# Mutational analysis of a nanobody designed against aspartate 1-decarboxylase

Target, aspartate 1-decarboxylase: MQLSLLKAKIHRATVSHSELNYEGSIAIDGLLLEAAGLYEFEKVHIWNVTNGARFTTYAIRAEHGSGIISVNGGAARYVQVGDLVIVAAFAQMSEDEAAVFSPNLVYVDAANAMTHTNHSIPTQVA

Starting nanobody, numbered sequentially along the chain: EVKLVESGGGLVQPGGSLRLSCAASGRSFIIKSSGWYRQTPGKQRDLVAGIFKRGEIEYGDSVKGRFTISRDNTKNTVYLQMNSLKPEDTAVYYCAALVEDLSDGNSYLYWGQGTQVTVSS

Computed backbone of the complex, before any changes:
């Protein structure tokens, strides 16, 4: 059986730019891409925490350390600068691969500077 | 915990050269990537040069051809050779490293305290 598992998440990053007239994409600070293990042109899902919108695009690299999160092209209609977003990517794998797999969970501050990563999500407290 | 210590900054005339060093120290870590960034007062921090995933090297546009980044893995040290220095290169230069802590498997971004480079006419 092939499963689709979360490979990477950049959690609650702030949209720094919205560029309707640029090539459709999301431009992401290269340090965040590296920490997440994401490649240029990789398919990503964007979940806008601020307004509830969800869309799919591909990642391109912004300068390392820039704090850039720029939503470009038609996708710019789904965001405003200052919105909080989750960038997520999924990988396909067998059940045997899934049994030992853990995602790259990337956390950032309000300036989109990476603070740390994690590989598990804490049990939700009831 | 990992510490990054920069050295090699100073005052130099236009056209001169400097070599910056950044040594990483700590317990049970792997450096995943490292690089040099610079900041002038009132501006955002800009990439100068970095060694990233699988040895990929990236330079800022304004320094290409003048600066060279290198790494000595035996000393956990990254170097920046700066040639043909210009007054516009005056800034505080910061070392940064993305480091995996082997005790928890998590990655952390560390910054040095910075070293001043001044290019005066």
């Amino acid at each position: 059986m092939q499963l689709s598992l979360l490979k990477a998440k950049i959690h609650r990053a702030t949209v720094s730019h919205s560029e309707l007239n640029y090539e459709g994409s999301i431009a992401i600070d290269g340090l965040l891409l590296e920490a997440a293990g994401l490649y240029e042109f990789e398919k990503v899902h964007i979940w806008n925490v601020t307004n509830g919108a969800r869309f799919t695009t591909y990642a391109i690299r912004a300068e390392h350390g820039s704090g850039i999160i720029s939503v470009n092209g038609g996708a710019a209609r789904y965001v405003q600068v200052g919105d909080l977003v989750i960038v997520a990517a999924f990988a396909q794998m067998s059940e045997d691969e899934a049994a030992v797999f853990s995602p790259n969970l990337v956390y950032v501050d309000a300036a989109n500077a990476m603070t740390h990563t994690n590989h598990s999500i804490p049990t939700q407290v009831a | 915990e990992v510490k990054l210590v920069e050295s090699g900054g100073g005052l130099v005339q236009p056209g001169g050269s400097l070599r910056l060093s950044c040594a990483a120290s700590g317990r049970s870590f792997i450096i995943k990537s490292s690089g040099w960034y610079r900041q002038t007062p009132g501006k955002q921090r800009d990439l100068v040069a970095g060694i990233f995933k699988r040895g990929e090297i990236e330079y800022g546009d304004s320094v290409k051809g003048r600066f060279t980044i290198s790494r000595d893995n035996t000393k956990n040290t990254v170097y920046l050779q700066m040639n043909s220095l210009k007054p516009e290169d005056t800034a505080v230069y910061y070392c940064a490293a993305l480091v995996e802590d082997l005790s928890d498997g998590n990655s952390y971004l560390y910054w040095g305290q910075g070293t001043q480079v001044t290019v005066s006419s």

All structures and outcomes described here were predicted by computer, and none was tested by experiment.

1. The first variant carried serine in place of Asn106 and alanine in place of Ser107, both in CDR3, and ranked far worse than the starting sequence. Asn106 had rested against target Thr117 and Asn118, while Ser107 had touched Thr117 and formed backbone hydrogen bonds with it. No reliable complex was predicted, and the effects of the two mutations could not be separated.

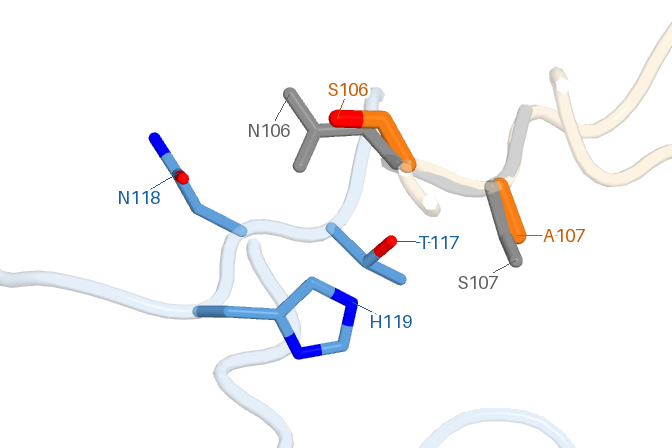
Serine in place of Asn106 and alanine in place of Ser107 near target Thr117, Asn118 and His119, with old side chains gray, new ones orange and target residues blue. Only one of the repeated predictions is pictured each time, with dashes for its possible hydrogen bonds; the description keeps to bonds found in a majority of the models.

2. Arginine in place of Gly105, in CDR3, left the ranking about the same and was not kept. Both residues made a backbone hydrogen bond to target His119, and the long side chain added no contact, which probably explained the indifference.

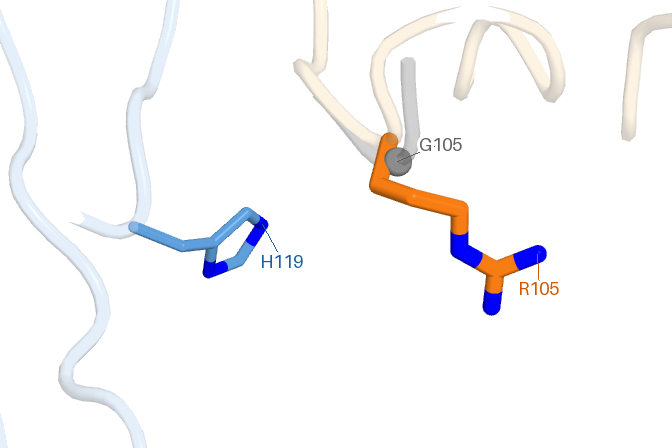
Arginine in place of Gly105, beside target His119.

3. With arginine in place of Leu98, also in CDR3, the nanobody underperformed severely in silico. Leucine had nestled against target Glu34, Ala35 and Met114, whereas the variant could not be placed with confidence. A long, charged side chain presumably suited this largely nonpolar patch poorly, despite the nearby glutamate.

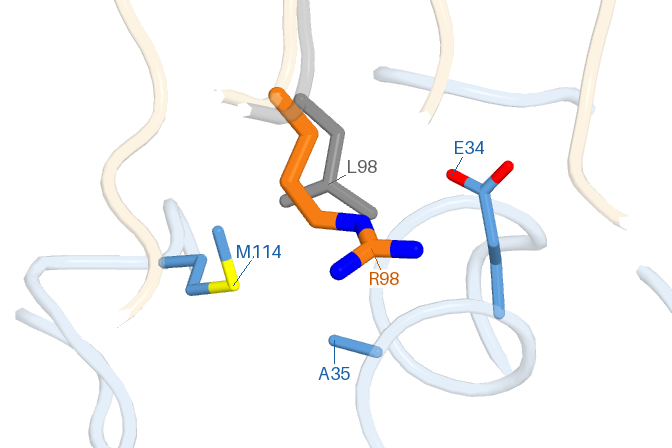
Arginine in place of Leu98, with target Glu34, Ala35 and Met114.

4. Alanine in place of Ser33, in CDR1, ranked worse. Serine had formed a hydrogen bond to target Glu34, and without its hydroxyl the binding mode became uncertain. That bond appeared to matter in this parent sequence.

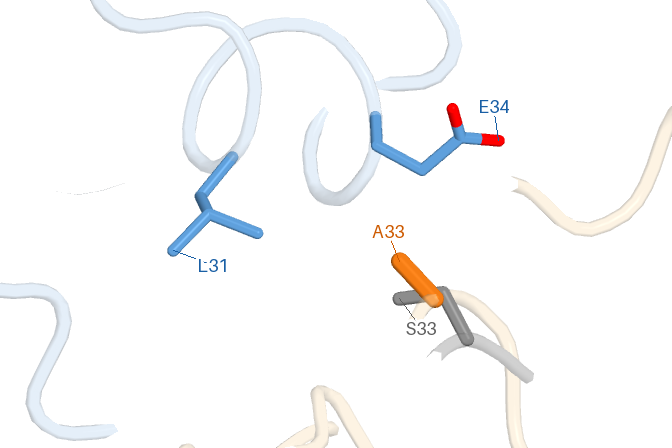
Alanine in place of Ser33, with target Leu31 and Glu34.

5. A variant with methionine in place of Phe52, in CDR2, ranked far worse. The phenyl ring had lain against target Glu34 and His64, and no dependable arrangement emerged without it. Although also hydrophobic, flexible methionine probably could not reproduce the ring's broad, rigid face.

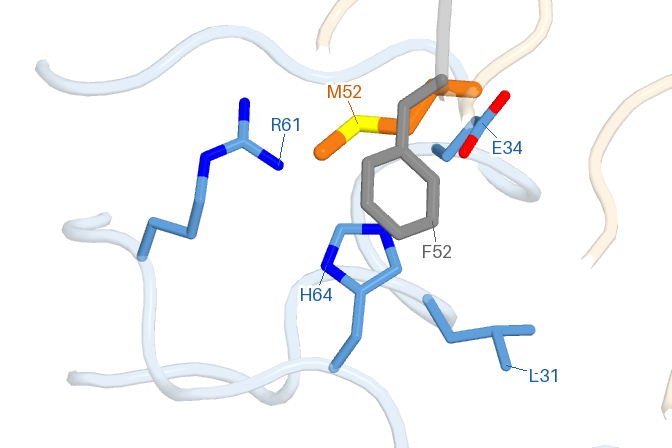
Methionine in place of Phe52, with target Leu31, Glu34, Arg61 and His64.

6. Leucine in place of Arg54, in CDR2, underperformed the parent sequence in silico. Arginine had made a hydrogen bond to target Tyr39, which a leucine side chain cannot do. That loss may have contributed, but the variant's complex was too uncertain to interpret.

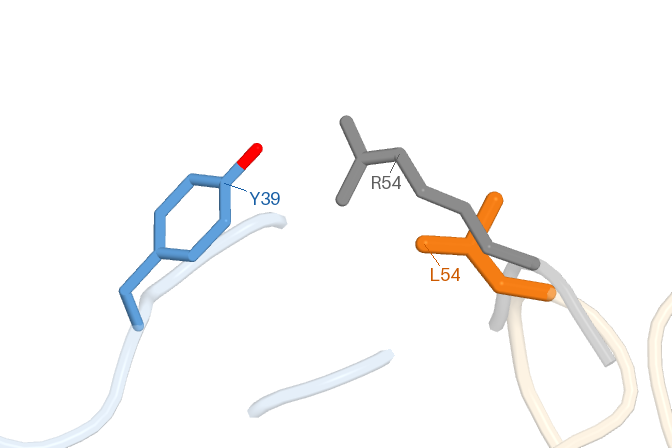
Leucine in place of Arg54, beside target Tyr39.

7. Serine in place of Arg54, combined with glutamine in place of Leu98, ranked far worse. The mutations removed the CDR2 partner of target Tyr39 and put a polar amide where CDR3 had met target Glu34, Ala35 and Met114. No trustworthy complex resulted, and either change or both could have been responsible.

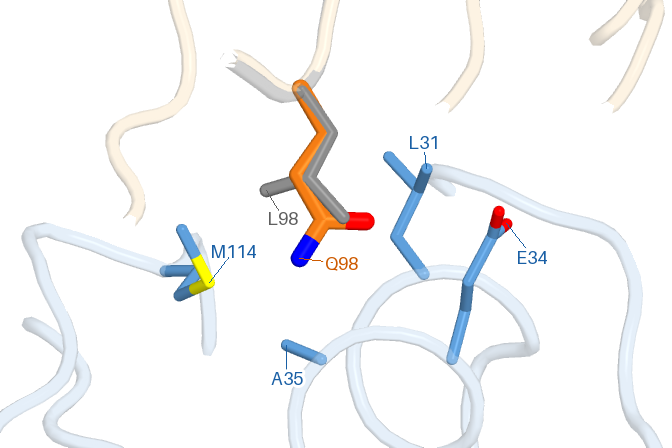
Glutamine in place of Leu98, overlaid on the parent's pose, with target Leu31, Glu34, Ala35 and Met114.

8. Arginine in place of Ser33, in CDR1, underperformed by a wide margin in silico. Serine's hydrogen bond to target Glu34 might in principle have become a salt bridge, but the prediction settled on no clear binding mode. The site probably had too little room for arginine.

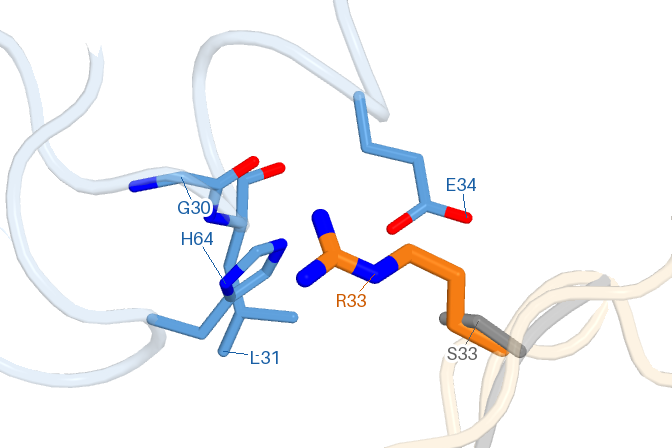
Arginine in place of Ser33, overlaid on the parent's pose, with target Gly30, Leu31, Glu34 and His64.

9. Tyrosine in place of Phe52, in CDR2, ranked far better, and this variant became the parent sequence. The ring still lay against target Glu34 and His64 but now also reached Gly30 and Arg61. Tyrosine seemed to preserve the aromatic face while adding a hydroxyl suited to polar surroundings. Elsewhere in the nanobody, framework Tyr37 gained hydrogen bonds to the side chain and backbone of target His64, Ser33 settled against target Glu34, and Asp46 no longer sat close to the like charge of target Glu63. These gains apparently outweighed the loss of Lys53's contact with target Glu34 and of a hydrogen bond from Glu58 to target His64.

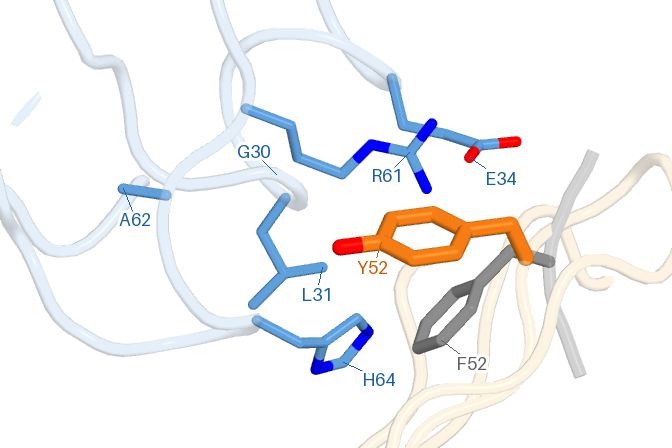
Tyrosine in place of Phe52, with target Gly30, Glu34, Arg61 and His64.

10. With valine in place of Tyr52, the variant ranked far worse than its parent and had no reliable placement. A short, branched side chain probably could not span target Gly30, Glu34, Arg61 and His64 as tyrosine had.

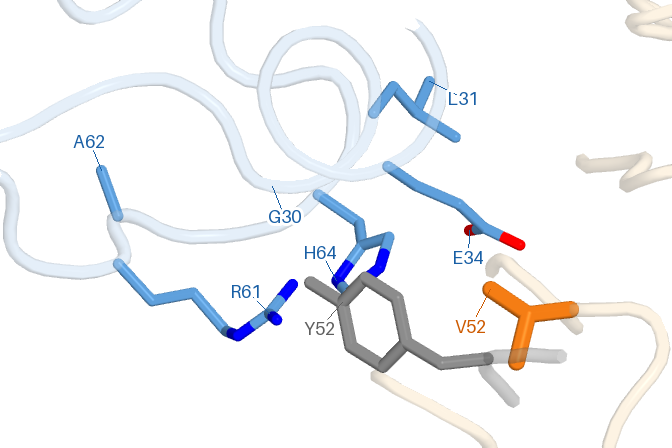
Valine in place of Tyr52, with target Gly30, Glu34, Arg61 and His64.

11. Arginine in place of Lys32, in CDR1, ranked roughly level with the parent sequence and was not retained. Lysine had only grazed target Glu34 and Ala35, whereas arginine hydrogen-bonded to the backbone of the former and leaned on the latter. The added contacts brought no evident benefit.

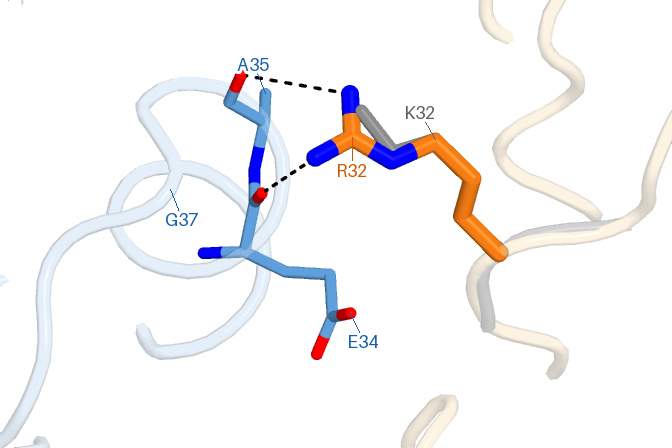
Arginine in place of Lys32, with target Glu34, Ala35 and Gly37.

12. Lysine in place of Glu58, in CDR2, greatly underperformed in silico. Glutamate had lain against target Glu63 and His64 and hydrogen-bonded to the His64 backbone. Charge reversal might have relieved repulsion from Glu63, yet no credible complex was obtained. The backbone bond, which a lysine side chain cannot accept, may have mattered more than the repulsion.

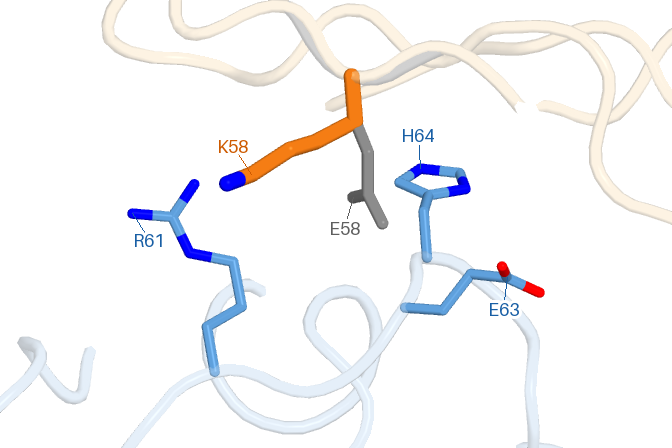
Lysine in place of Glu58, overlaid on the parent's pose, with target Arg61, Glu63 and His64.

13. The variant with histidine in place of Tyr52 ranked worse. Histidine stayed against target Glu34 and His64 and hydrogen-bonded to both, but did not reach Gly30 or Arg61. Nanobody Ser33 and Leu47 regained hydrogen bonds to target Glu34 and Glu63, respectively, while Tyr37 lost its bonds to target His64 and Asp46 again approached target Glu63. The smaller ring thus seemed only a partial substitute.

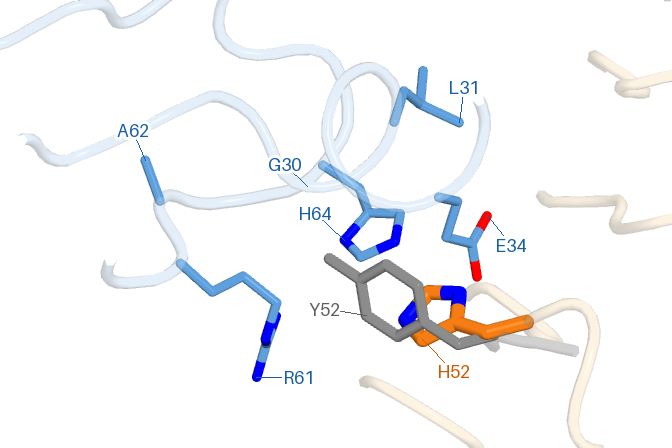
Histidine in place of Tyr52, with target Gly30, Glu34, Arg61 and His64.

14. Glutamine in place of Gly35, in CDR1, ranked far worse. Glycine had made only glancing contact with target His64, and the variant's position on the target was unresolved. The added side chain may have crowded the space that this histidine occupied.

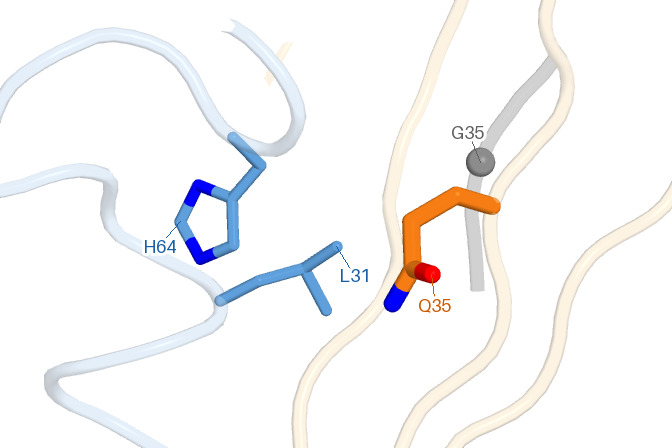
Glutamine in place of Gly35, with target Leu31 and His64.

15. With aspartate in place of Asn106, in CDR3, the nanobody underperformed in silico. Both side chains touched target Thr117, but only asparagine hydrogen-bonded to its backbone. The cost could have come from losing the amide donor or from introducing a negative charge.

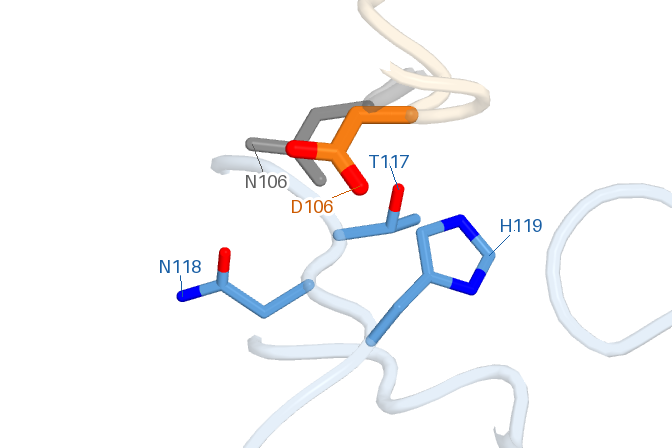
Aspartate in place of Asn106, with target Thr117, Asn118 and His119.

16. Glutamine in place of both Ser107 and Tyr108, in CDR3, outperformed the parent sequence in silico, and both mutations were carried forward. Gln107 preserved serine's contact and backbone hydrogen bonds with target Thr117, and also reached target Ala35, touching it and bonding to its backbone. Gln108 gave up tyrosine's contact with target His116 and merely brushed Met114. Nanobody Lys32 came against target Glu34, while Asn106 lost its contacts with target Thr117. The bridge formed by Gln107 was a plausible source of the gain, but neither mutation was tested alone.

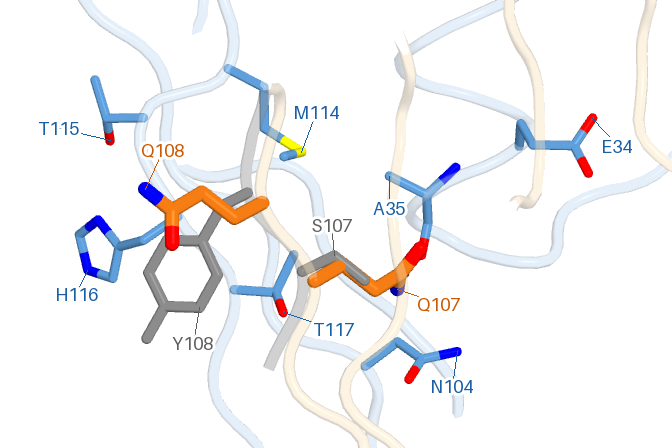
Glutamine in place of Ser107 and Tyr108, with target Ala35, Met114, His116 and Thr117.

17. Alanine in place of Ser33, now introduced into the updated parent sequence, ranked better and was kept. Here serine had touched target Glu34 and hydrogen-bonded to His64, whereas alanine only skimmed target Leu31 and His64. Neighboring nanobody Ser34 gained a backbone hydrogen bond to that histidine. Meanwhile, Lys32 and Leu109 lost their packing against target Glu34 and Leu31, respectively, and Gln107 lost one backbone bond to target Thr117. These contacts did not clearly explain the gain. Because the same mutation had ranked worse in variant 4, its effect evidently depended on the intervening changes.

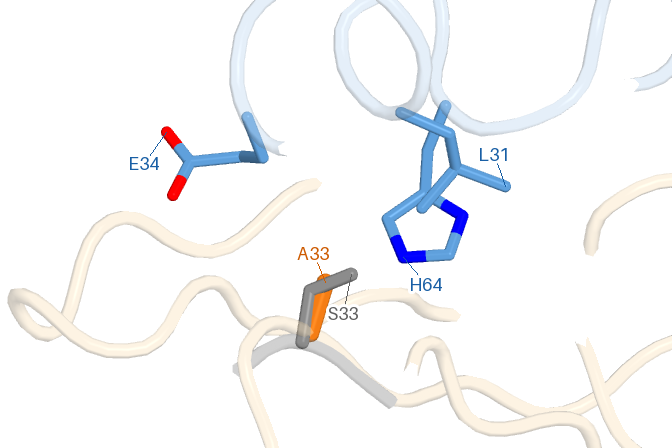
Alanine in place of Ser33, with target Leu31, Glu34 and His64.

18. Threonine in place of Tyr52 underperformed heavily in silico. It retained contact with target Glu34 but not with Gly30, Arg61 or His64. Nanobody Ser34 and Tyr37 each lost a hydrogen bond to target His64, and Glu58 traded packing against it for a hydrogen bond. Nanobody Glu56 and Glu58 also came near the like charges of target Glu34 and Glu63, respectively. The large ring had probably helped to organize the surrounding interface.

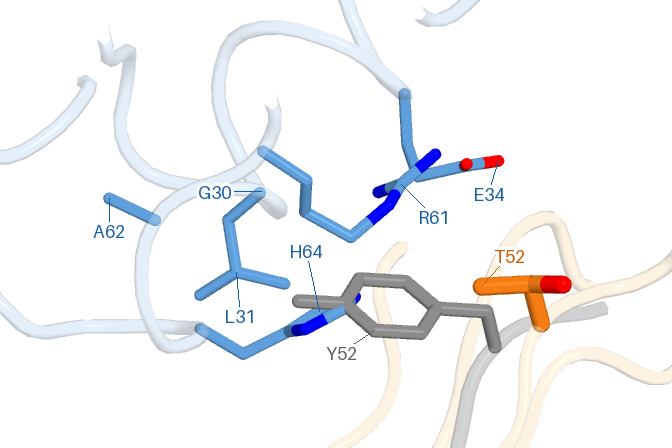
Threonine in place of Tyr52, with target Gly30, Glu34, Arg61 and His64.

Variant 17 was the best overall, ranking far better than the starting nanobody, with a confidently predicted interface. It carried alanine in place of Ser33, tyrosine in place of Phe52, and glutamine in place of both Ser107 and Tyr108.

Final sequence: EVKLVESGGGLVQPGGSLRLSCAASGRSFIIKASGWYRQTPGKQRDLVAGIYKRGEIEYGDSVKGRFTISRDNTKNTVYLQMNSLKPEDTAVYYCAALVEDLSDGNQQLYWGQGTQVTVSS

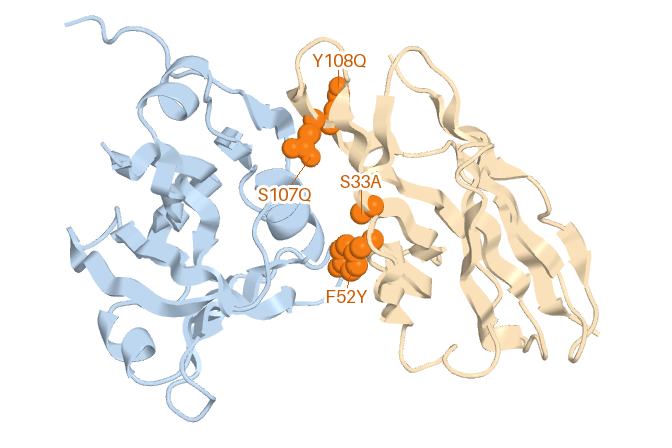
The final complex, with the target pale blue, the nanobody pale orange and side chains that differ from the start as orange spheres.

The predictions favored a binder that covered the target helix bearing Glu34 and Ala35 while holding the His64 loop and the Thr117 strand. Nanobody position 52 did best with a large aromatic ring: tyrosine surpassed phenylalanine and histidine, while methionine, valine and threonine fared very poorly. Nanobody Ser34, Tyr37, Leu47 and Glu58 surrounded target His64, and Glu56 formed a salt bridge with target Arg61. In CDR3, the preferred arrangement had hydrophobic Leu98 against target Ala35 and Met114, together with the glutamine pair, of which Gln107 linked helix and strand.

The predictions also favored small residues in CDR1, with glycine at 35 and, depending on the rest of the sequence, serine or alanine at 33. Arginine was tolerated without benefit at 32 and 105. The changes they disfavored were bulk at 33 or 35, loss of the ring at 52, leucine at 54, charge reversal at 58, arginine at 98 and aspartate at 106.